Client: How does a small protein cover an exposed hydrophobic patch while satisfying the charges and backbone groups around it? That is the problem at this site on DrrA, the daunorubicin/doxorubicin resistance ATP-binding protein.

The target sequence is: MTGEEIIKVSRLTKIYNGSKKPAVDDLSFVVREREIFGLLGPNGAGKSTTIMALCGLLKIDSGNISVFGLDVRKKGQEIRREIGVAPQEIALFPTLTAYENLSYFGRMYGLDGTTIRRRAKDFLELFGLTEKANSRVIHFSGGMKRRLNLITALLHSPRLLILDEPTSGVDVQSRKMILDYLLALKSDGITVIYSSHLLEEAEKVCSRFAILDVGRLISEGKPADLLAGNGGFGNLEQMFLGLTGRGTRD

The starting minibinder is: MLKEKYEKYYEKVKDVDPESLKKLFYINPIAIFKDVGELDDELLEEIIKNMKIFLEIMEERNER

The two are predicted to dock like this:
Amino acid sequence: MTGEEIIKVSRLTKIYNGSKKPAVDDLSFVVREREIFGLLGPNGAGKSTTIMALCGLLKIDSGNISVFGLDVRKKGQEIRREIGVAPQEIALFPTLTAYENLSYFGRMYGLDGTTIRRRAKDFLELFGLTEKANSRVIHFSGGMKRRLNLITALLHSPRLLILDEPTSGVDVQSRKMILDYLLALKSDGITVIYSSHLLEEAEKVCSRFAILDVGRLISEGKPADLLAGNGGFGNLEQMFLGLTGRGTRD
Amino acid sequence: MLKEKYEKYYEKVKDVDPESLKKLFYINPIAIFKDVGELDDELLEEIIKNMKIFLEIMEERNER
């Protein structure tokens, strides 16, 4: 049975210290198993705050979050063991080699040395980094760093993969490789949250979306339902502009 | 106290690899999102554990 709710966010509100405006304001949405779910909107719309809350890394002001049927406030550590996160800012040790980085993250997730060696080898081959395994990450190109950062999120075989702006600052070939791999993960039963301000890219890969602006939900659903229900716009970018008067790249 | 334990391991990482220190708070899943306020004890324990893992890897490199 596909379509089980794997994430439920109910009326999430977060106000950071020193701010009068919520970073996220009464936000509700669901993510179902085996979806590539788009968390979309301009920078500052609440995407990263929402991701941190899902991972149990953020004290929220109100609302409830369930991940894998577990309350994120009570079971944050258990939830984080089953999530892989590839953040927008590359989260790699530049002075460590590619393999040493994978060993660090593998141990962080509790994998034994034999498993780490095997999976690191397999993933480095898959992403075309085998010959760089013993090279320090400081010498990697942006595309190589992005690919390795994705591998660090995959080592422990997560139930949920969260990608925060995963194609930012990468070449065209790396972008295609990353997006093609996301589609392959969906076929393997992995659920993905894809965070982006690039609505046209999201339309190509995501099955459902939550579109945010200024901390609030503008629309949620499947592409066809969103476009039809909001006045028959031709694409999500046109819809967002029509509803808000702004582009997501502004 | 956990903050004292954190500071102990922070100084050890600084002594071993000061270039990685700038990124330590941003490399773990917890550290990547640190700009969101004070960490609770559970999260702080996770950071300390991860600093220990980093130090283990650096020790293993030096033993080769």

Consultant: The target presents F93, L96, Y104 and M108 amid charged residues such as R80, E89, E100 and R107. Every structure and effect discussed here is a prediction, with no binding measurement behind it. Each trial is compared with the current lead, initially your starting sequence.

Client: What does K23T do in the binder's second helix?

Consultant: K23 only grazes target E89. With threonine, the modelled interface improves, and this becomes the current lead. T23 rests against target A91, L92 and F93 and hydrogen-bonds to the L92 backbone, so its methyl and hydroxyl probably suit a greasy spot with exposed backbone. Binder E19 and Y26 gain contacts with target P94 and A91, while binder D17 lets go of target T95.

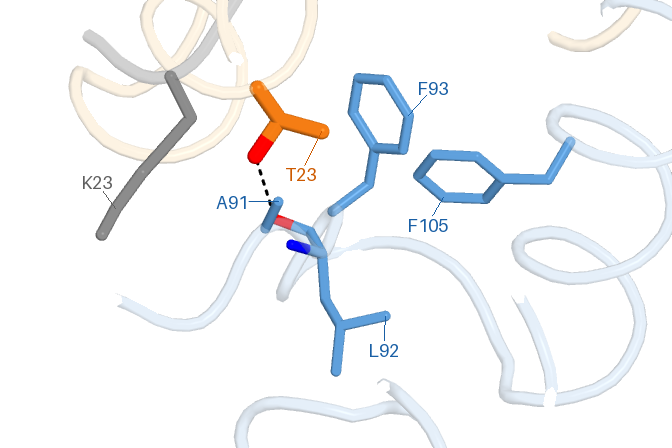
K23T beside target A91, L92 and F93, with the old side chain in gray overlaid on the new pose, the new one orange and the target blue. These views use one predicted model apiece and draw its polar contacts as dashes; the text follows the consensus of the predictions, so the two can differ.

Client: And K3P, in the first helix?

Consultant: K3 has no lasting contact with the target. Predicted affinity is essentially unchanged, so the mutation is not kept. Proline makes no contact either, which probably explains the indifference.

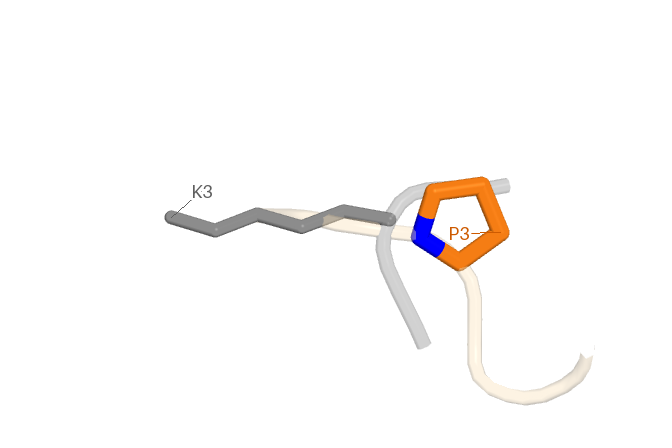
K3P, with no target residue near enough to show.

Client: What about S20G with K22E, both in the second helix?

Consultant: S20 lies against target F93, and K22 forms a salt bridge with target E89. The pair is computed to be unfavorable. Glycine barely reaches F93, and E22 puts a negative charge beside E89. Repulsion is a plausible cause, though the trial does not separate the mutations.

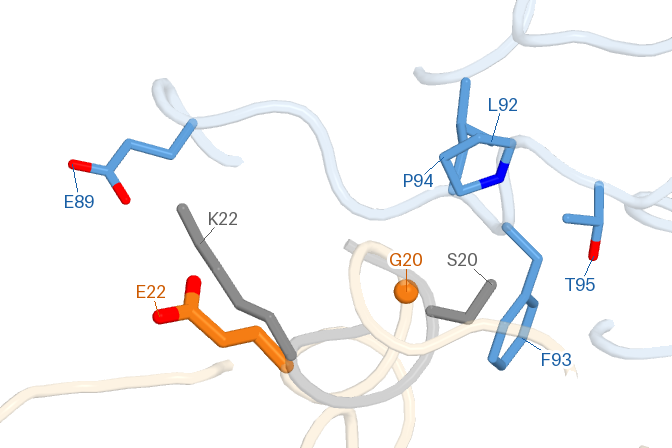
S20G and K22E near target E89, F93 and P94.

Client: How does D17Y fare together with I53V?

Consultant: Loop residue D17 brushes target P94 and T95, while I53, in the third helix, packs against target Y104, R107 and M108. Predicted affinity falls sharply. Y17 finds no steady partner, the shorter valine loses M108, and the binder shifts, breaking its K22 bridge to target E89. Either mutation could be responsible.

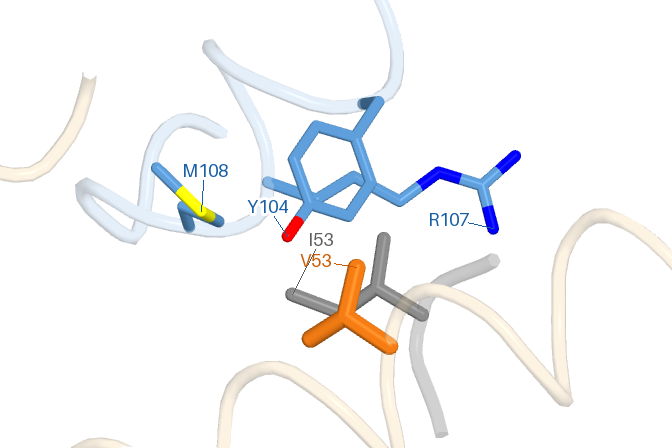
I53V against target Y104, R107 and M108.

Client: Suppose D17L alone replaces that aspartate at the edge of target P94 and T95?

Consultant: That design is inferior by the score. Leucine reaches target F93, but the binder moves, and its E19, S20 and K22 lose their contacts with target P94, F93 and E89. The added hydrophobic contact seems not to repay the disturbance to the second helix.

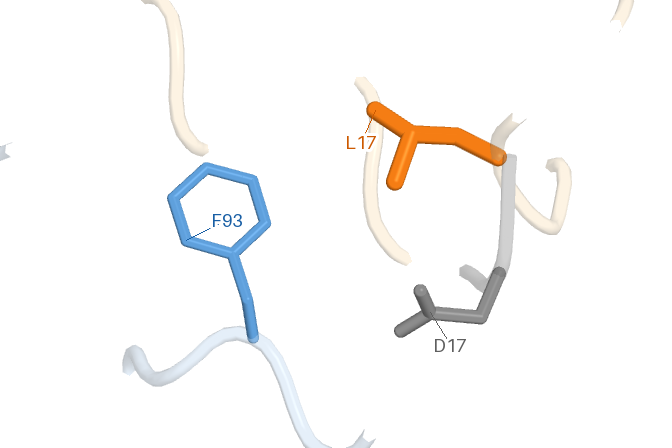
D17L by target F93, with the old binder overlaid on the new pose.

Client: What happens with P29A and E42D?

Consultant: P29, in a loop, skims target L57. E42, in the third helix, pairs with target R80 and hydrogen-bonds to the backbone of target Q77. The modelled interface deteriorates greatly. Neither replacement holds a contact, and the pose changes. Aspartate may be too short to reach, and alanine may loosen the loop.

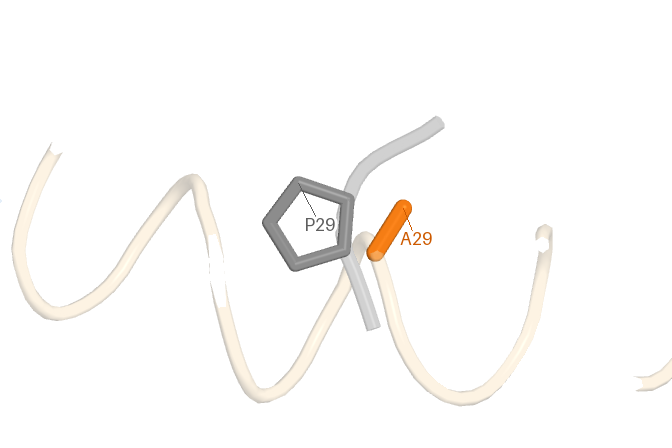
P29A, with the old binder overlaid on the new pose and no target residue close enough to draw.

Client: And E46Q with R61F, along the third helix?

Consultant: E46 makes a salt bridge with target R80. R61 makes one with target E100, touches L96 and bonds to the T95 backbone, but sits near the target's positive R136. The result is about level by the score, and the current lead stays. Q46 merely grazes target M108, while F61 lies on target Y99 and E100. New packing and relief from repulsion may offset the lost polar bonds.

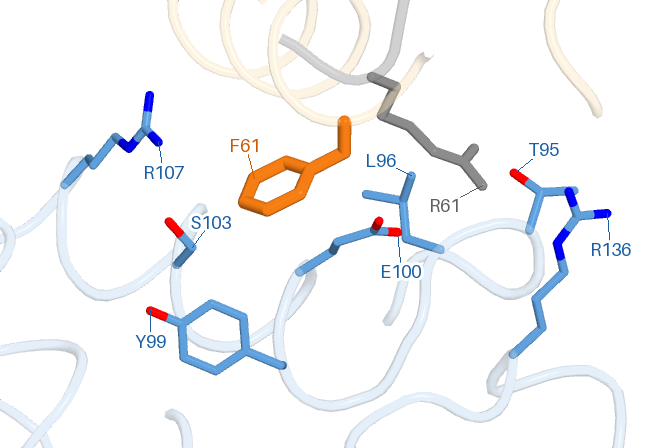
R61F among target L96, Y99, E100 and R136.

Client: What comes of combining T23V and P29L?

Consultant: T23 contacts target A91, L92 and F93, and P29 lightly meets target L57. The combination is predicted to weaken binding greatly. Valine, lacking a hydroxyl, loses the bond to the L92 backbone and also leaves A91. L29 has no stable contact, and the binder shifts. The missing hydrogen bond may matter, but the loop mutation could account for the decline too.

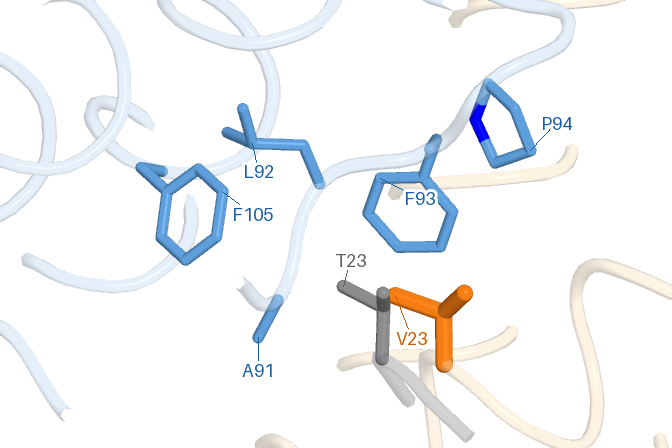
T23V beside target A91, L92 and F93.

Client: What about T23F with I53Q?

Consultant: T23 sits on target A91 through F93, and I53 on target Y104, R107 and M108. This design is far inferior by the score. No reliable pose emerges, so its contacts cannot be described. Phenylalanine might crowd the threonine's site, and glutamine might be too polar for the isoleucine's.

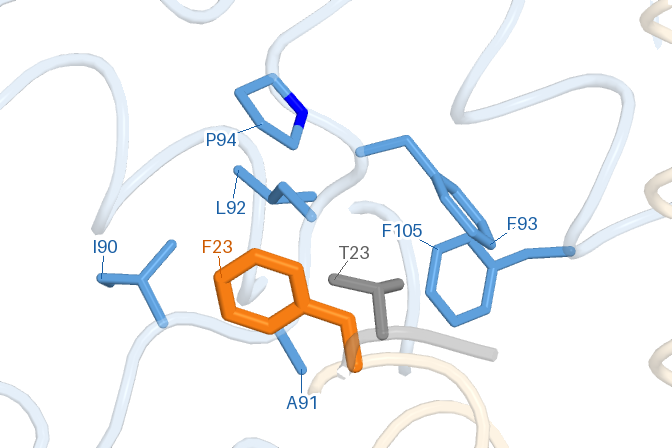
T23F with target A91, L92, F93 and F105.

Client: Does the loop mutation Y26L change anything?

Consultant: Y26 rests on target P87 and A91 and hydrogen-bonds to the backbone of target E89. Predicted affinity holds about steady, and tyrosine stays. Leucine retains A91, and binder I27 settles against target L57, perhaps making up for what is lost.

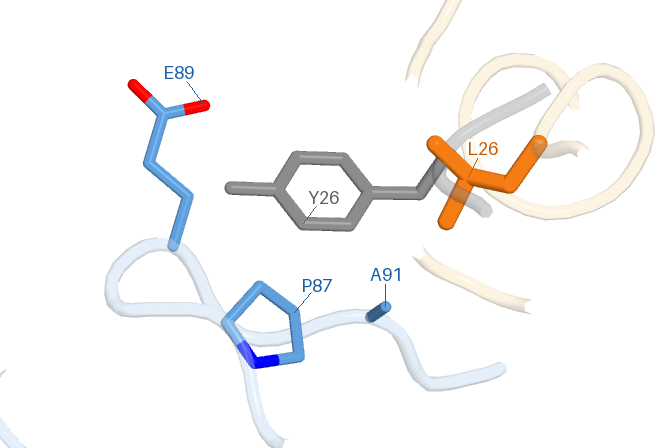
Y26L near target P87, E89 and A91.

Client: And Y26K paired with S20G?

Consultant: Y26 again starts on target P87, E89 and A91, and S20 on target F93. The pair is computed to be roughly neutral and is not adopted. Glycine scarcely meets F93, but K26 keeps A91, bonds to the backbone of target I90 and forms a salt bridge with E89 as binder K22 loses its own. One lysine may be standing in for the other.

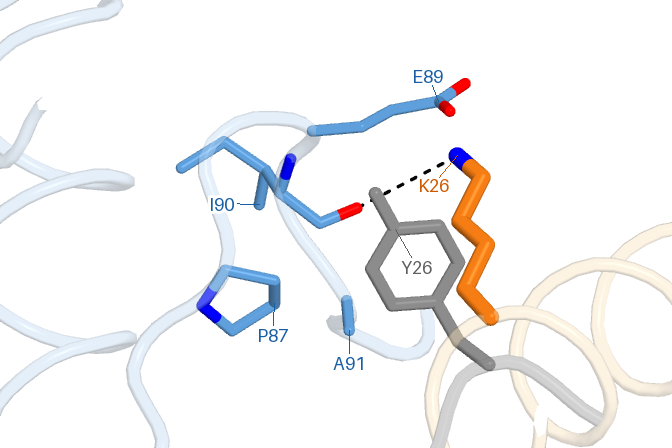
Y26K near target E89, I90 and A91.

Client: What does F54S do in the third helix?

Consultant: F54 nestles among target F93, L96 and Y104. The mutation is computed to be strongly unfavorable. Serine still touches F93 and Y104 but loses L96, and binder L24 parts from Y104. A small polar side chain probably leaves this hydrophobic hollow underfilled.

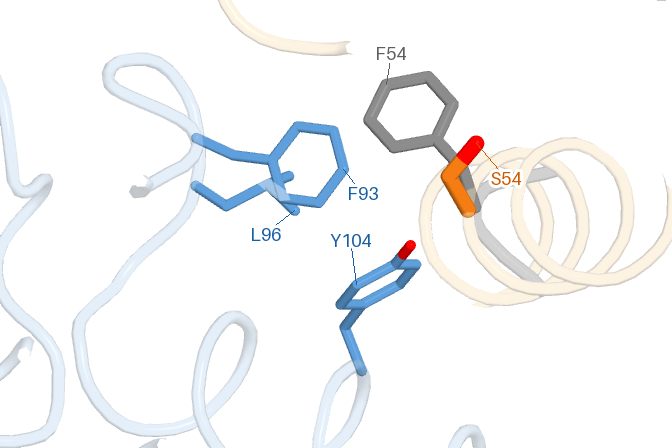
F54S among target F93, L96 and Y104.

Client: How about I27L, back in the loop?

Consultant: In the current lead, I27 only brushes target L57. The modelled interface is much the same, so isoleucine remains. Leucine makes no persistent contact, suggesting that little depends on which isomer sits here.

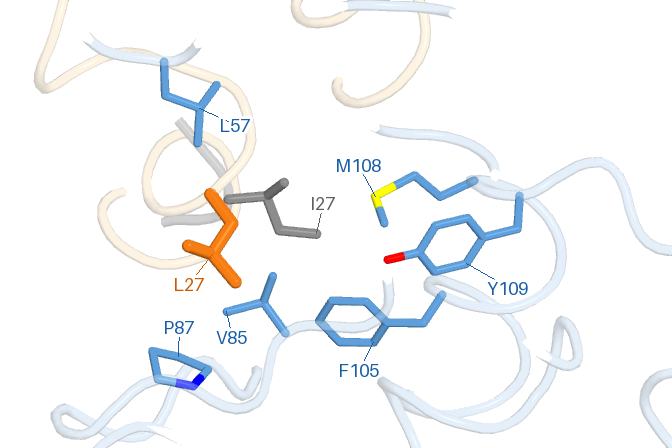
I27L with target L57, P87, F105 and Y109.

Client: And P29L by itself, replacing the proline that skims target L57?

Consultant: Predicted affinity falls steeply. Leucine finds no steady partner and the binder repositions, losing the hold of its E19 on target P94, K22 on target E89 and K49 on the backbone of target M108. Proline's own slight contact cannot explain this; its rigid ring probably shapes the loop. P29L is therefore enough for a large decline without T23V.

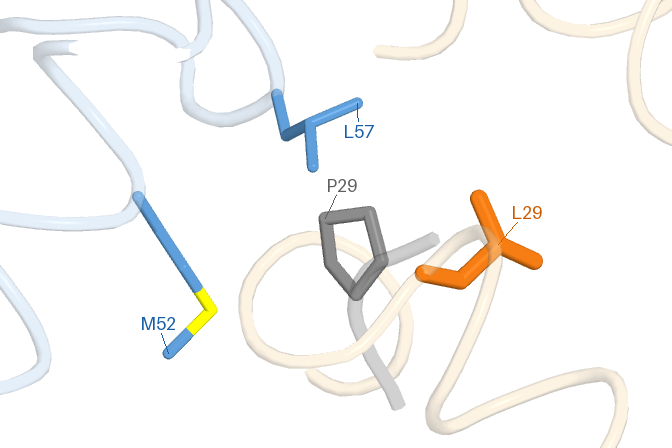
P29L near target M52 and L57.

Client: What if F54Y adds a hydroxyl to the ring lying among target F93, L96 and Y104?

Consultant: The design is neither superior nor inferior by the score, and phenylalanine is retained. Tyrosine keeps the same partners, which fits the idea that this hollow needs filling and either ring will do.

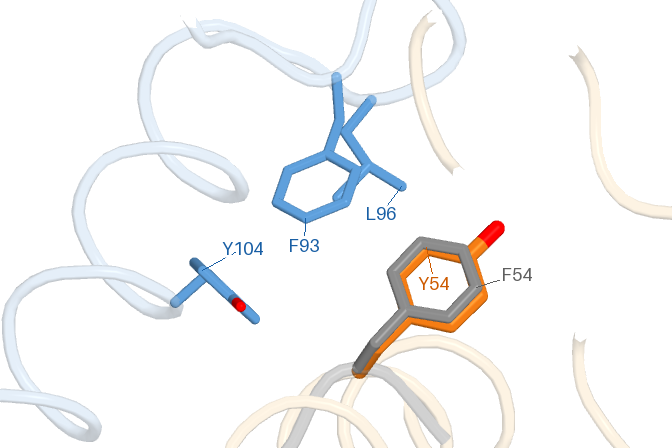
F54Y among target F93, L96 and Y104.

Client: What follows from P29I with R64D?

Consultant: P29 lies at the fringe of target L57, and the binder's terminal R64 pairs with target E100. The modelled interface deteriorates severely. Neither new residue keeps a contact, and the pose moves. The lost salt bridge may contribute, but the pattern resembles the other proline replacements.

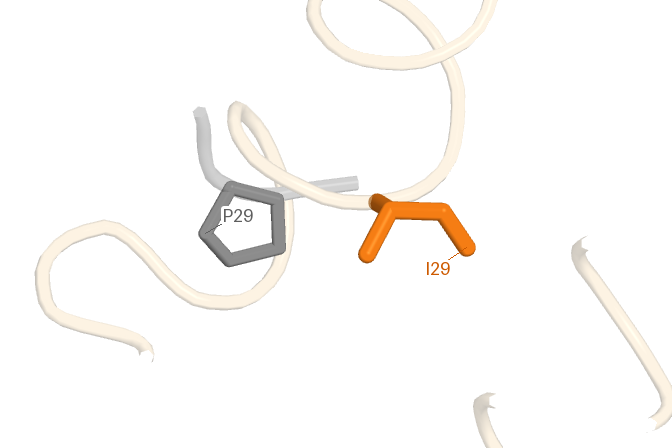
P29I, with the old binder superimposed on the new pose and no target residue within drawing range.

Client: And P29W with N50V?

Consultant: P29 has its glancing contact with target L57, while N50, in the third helix, leans on target Y104 and M108. Together the mutations are predicted to weaken binding by a wide margin. Tryptophan gains no steady contact, valine keeps only M108, and the binder shifts. Bulk apparently cannot replace proline's constraint, though the valine's share is unknown.

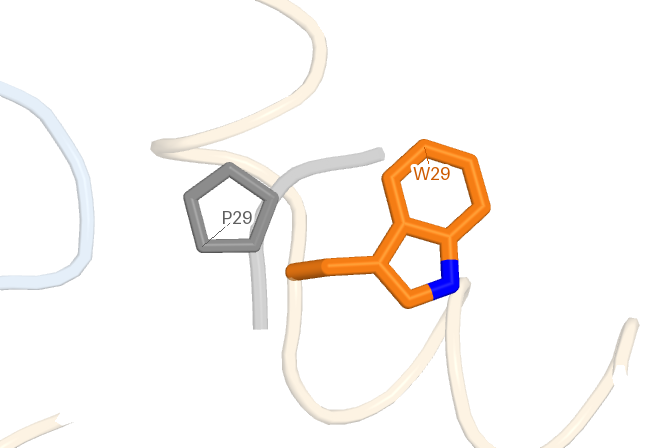
P29W, with the old binder laid over the new pose and no target residue close enough to show.

Client: What about N50G with R61K?

Consultant: N50 touches target Y104 and M108, and R61 engages target T95, L96 and E100 close to R136. Predicted affinity rises, and both mutations enter the current lead. Glycine hardly touches the target. K61 keeps L96 and the E100 salt bridge, shedding both the T95 bond and the close approach to R136, while binder I57 gains L96. Less repulsion or a better-seated helix could explain it, but neither mutation can be credited alone.

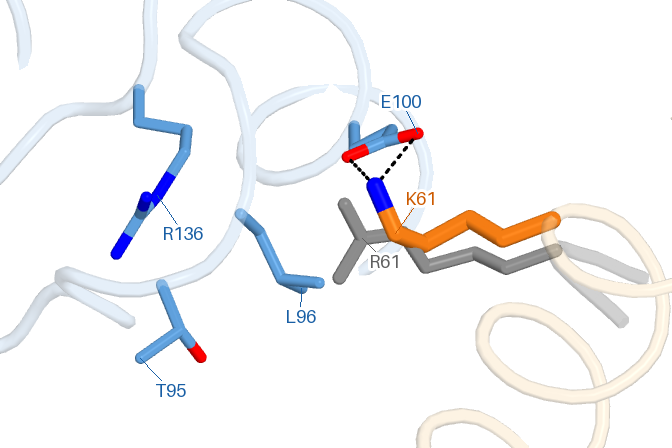
R61K with target T95, L96, E100 and R136.

Client: Which design is best overall?

Consultant: The one carrying K23T, N50G and R61K. It is far superior to the start by the score, and its interface is predicted with confidence.

Its sequence is: MLKEKYEKYYEKVKDVDPESLKTLFYINPIAIFKDVGELDDELLEEIIKGMKIFLEIMEEKNER

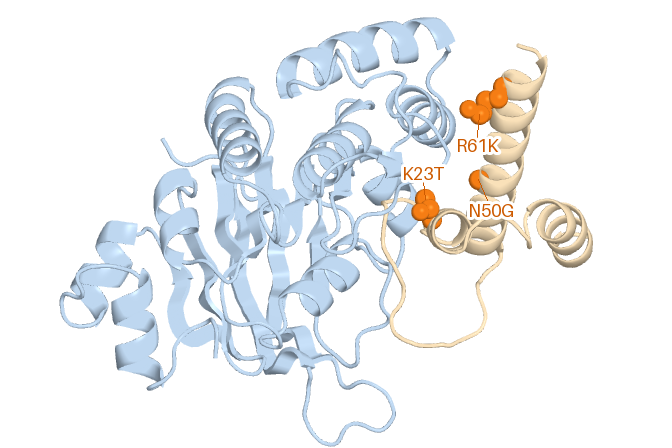
The final complex, with the target pale blue, the binder pale orange and the side chains changed from the start as orange spheres.

Client: So what does this target want from a binder?

Consultant: The predictions favor threonine at binder position 23, where it packs and bonds to the backbone of target L92, and an aromatic ring at 54 among target F93, L96 and Y104. Binder L24, I53 and I57 extend that hydrophobic cover. Around it, complementary charges pair binder K22 with target E89, E42 with target R80, E56 and E60 with target R107, and K61 with target E100, that lysine being favored together with glycine at 50.

They also favor keeping the binder's P29, despite how little it touches, while positions 3, 26 and 27 tolerate the substitutions tried. They argue against serine at 54, large hydrophobic residues at 17 and, less certainly, a negative charge facing target E89.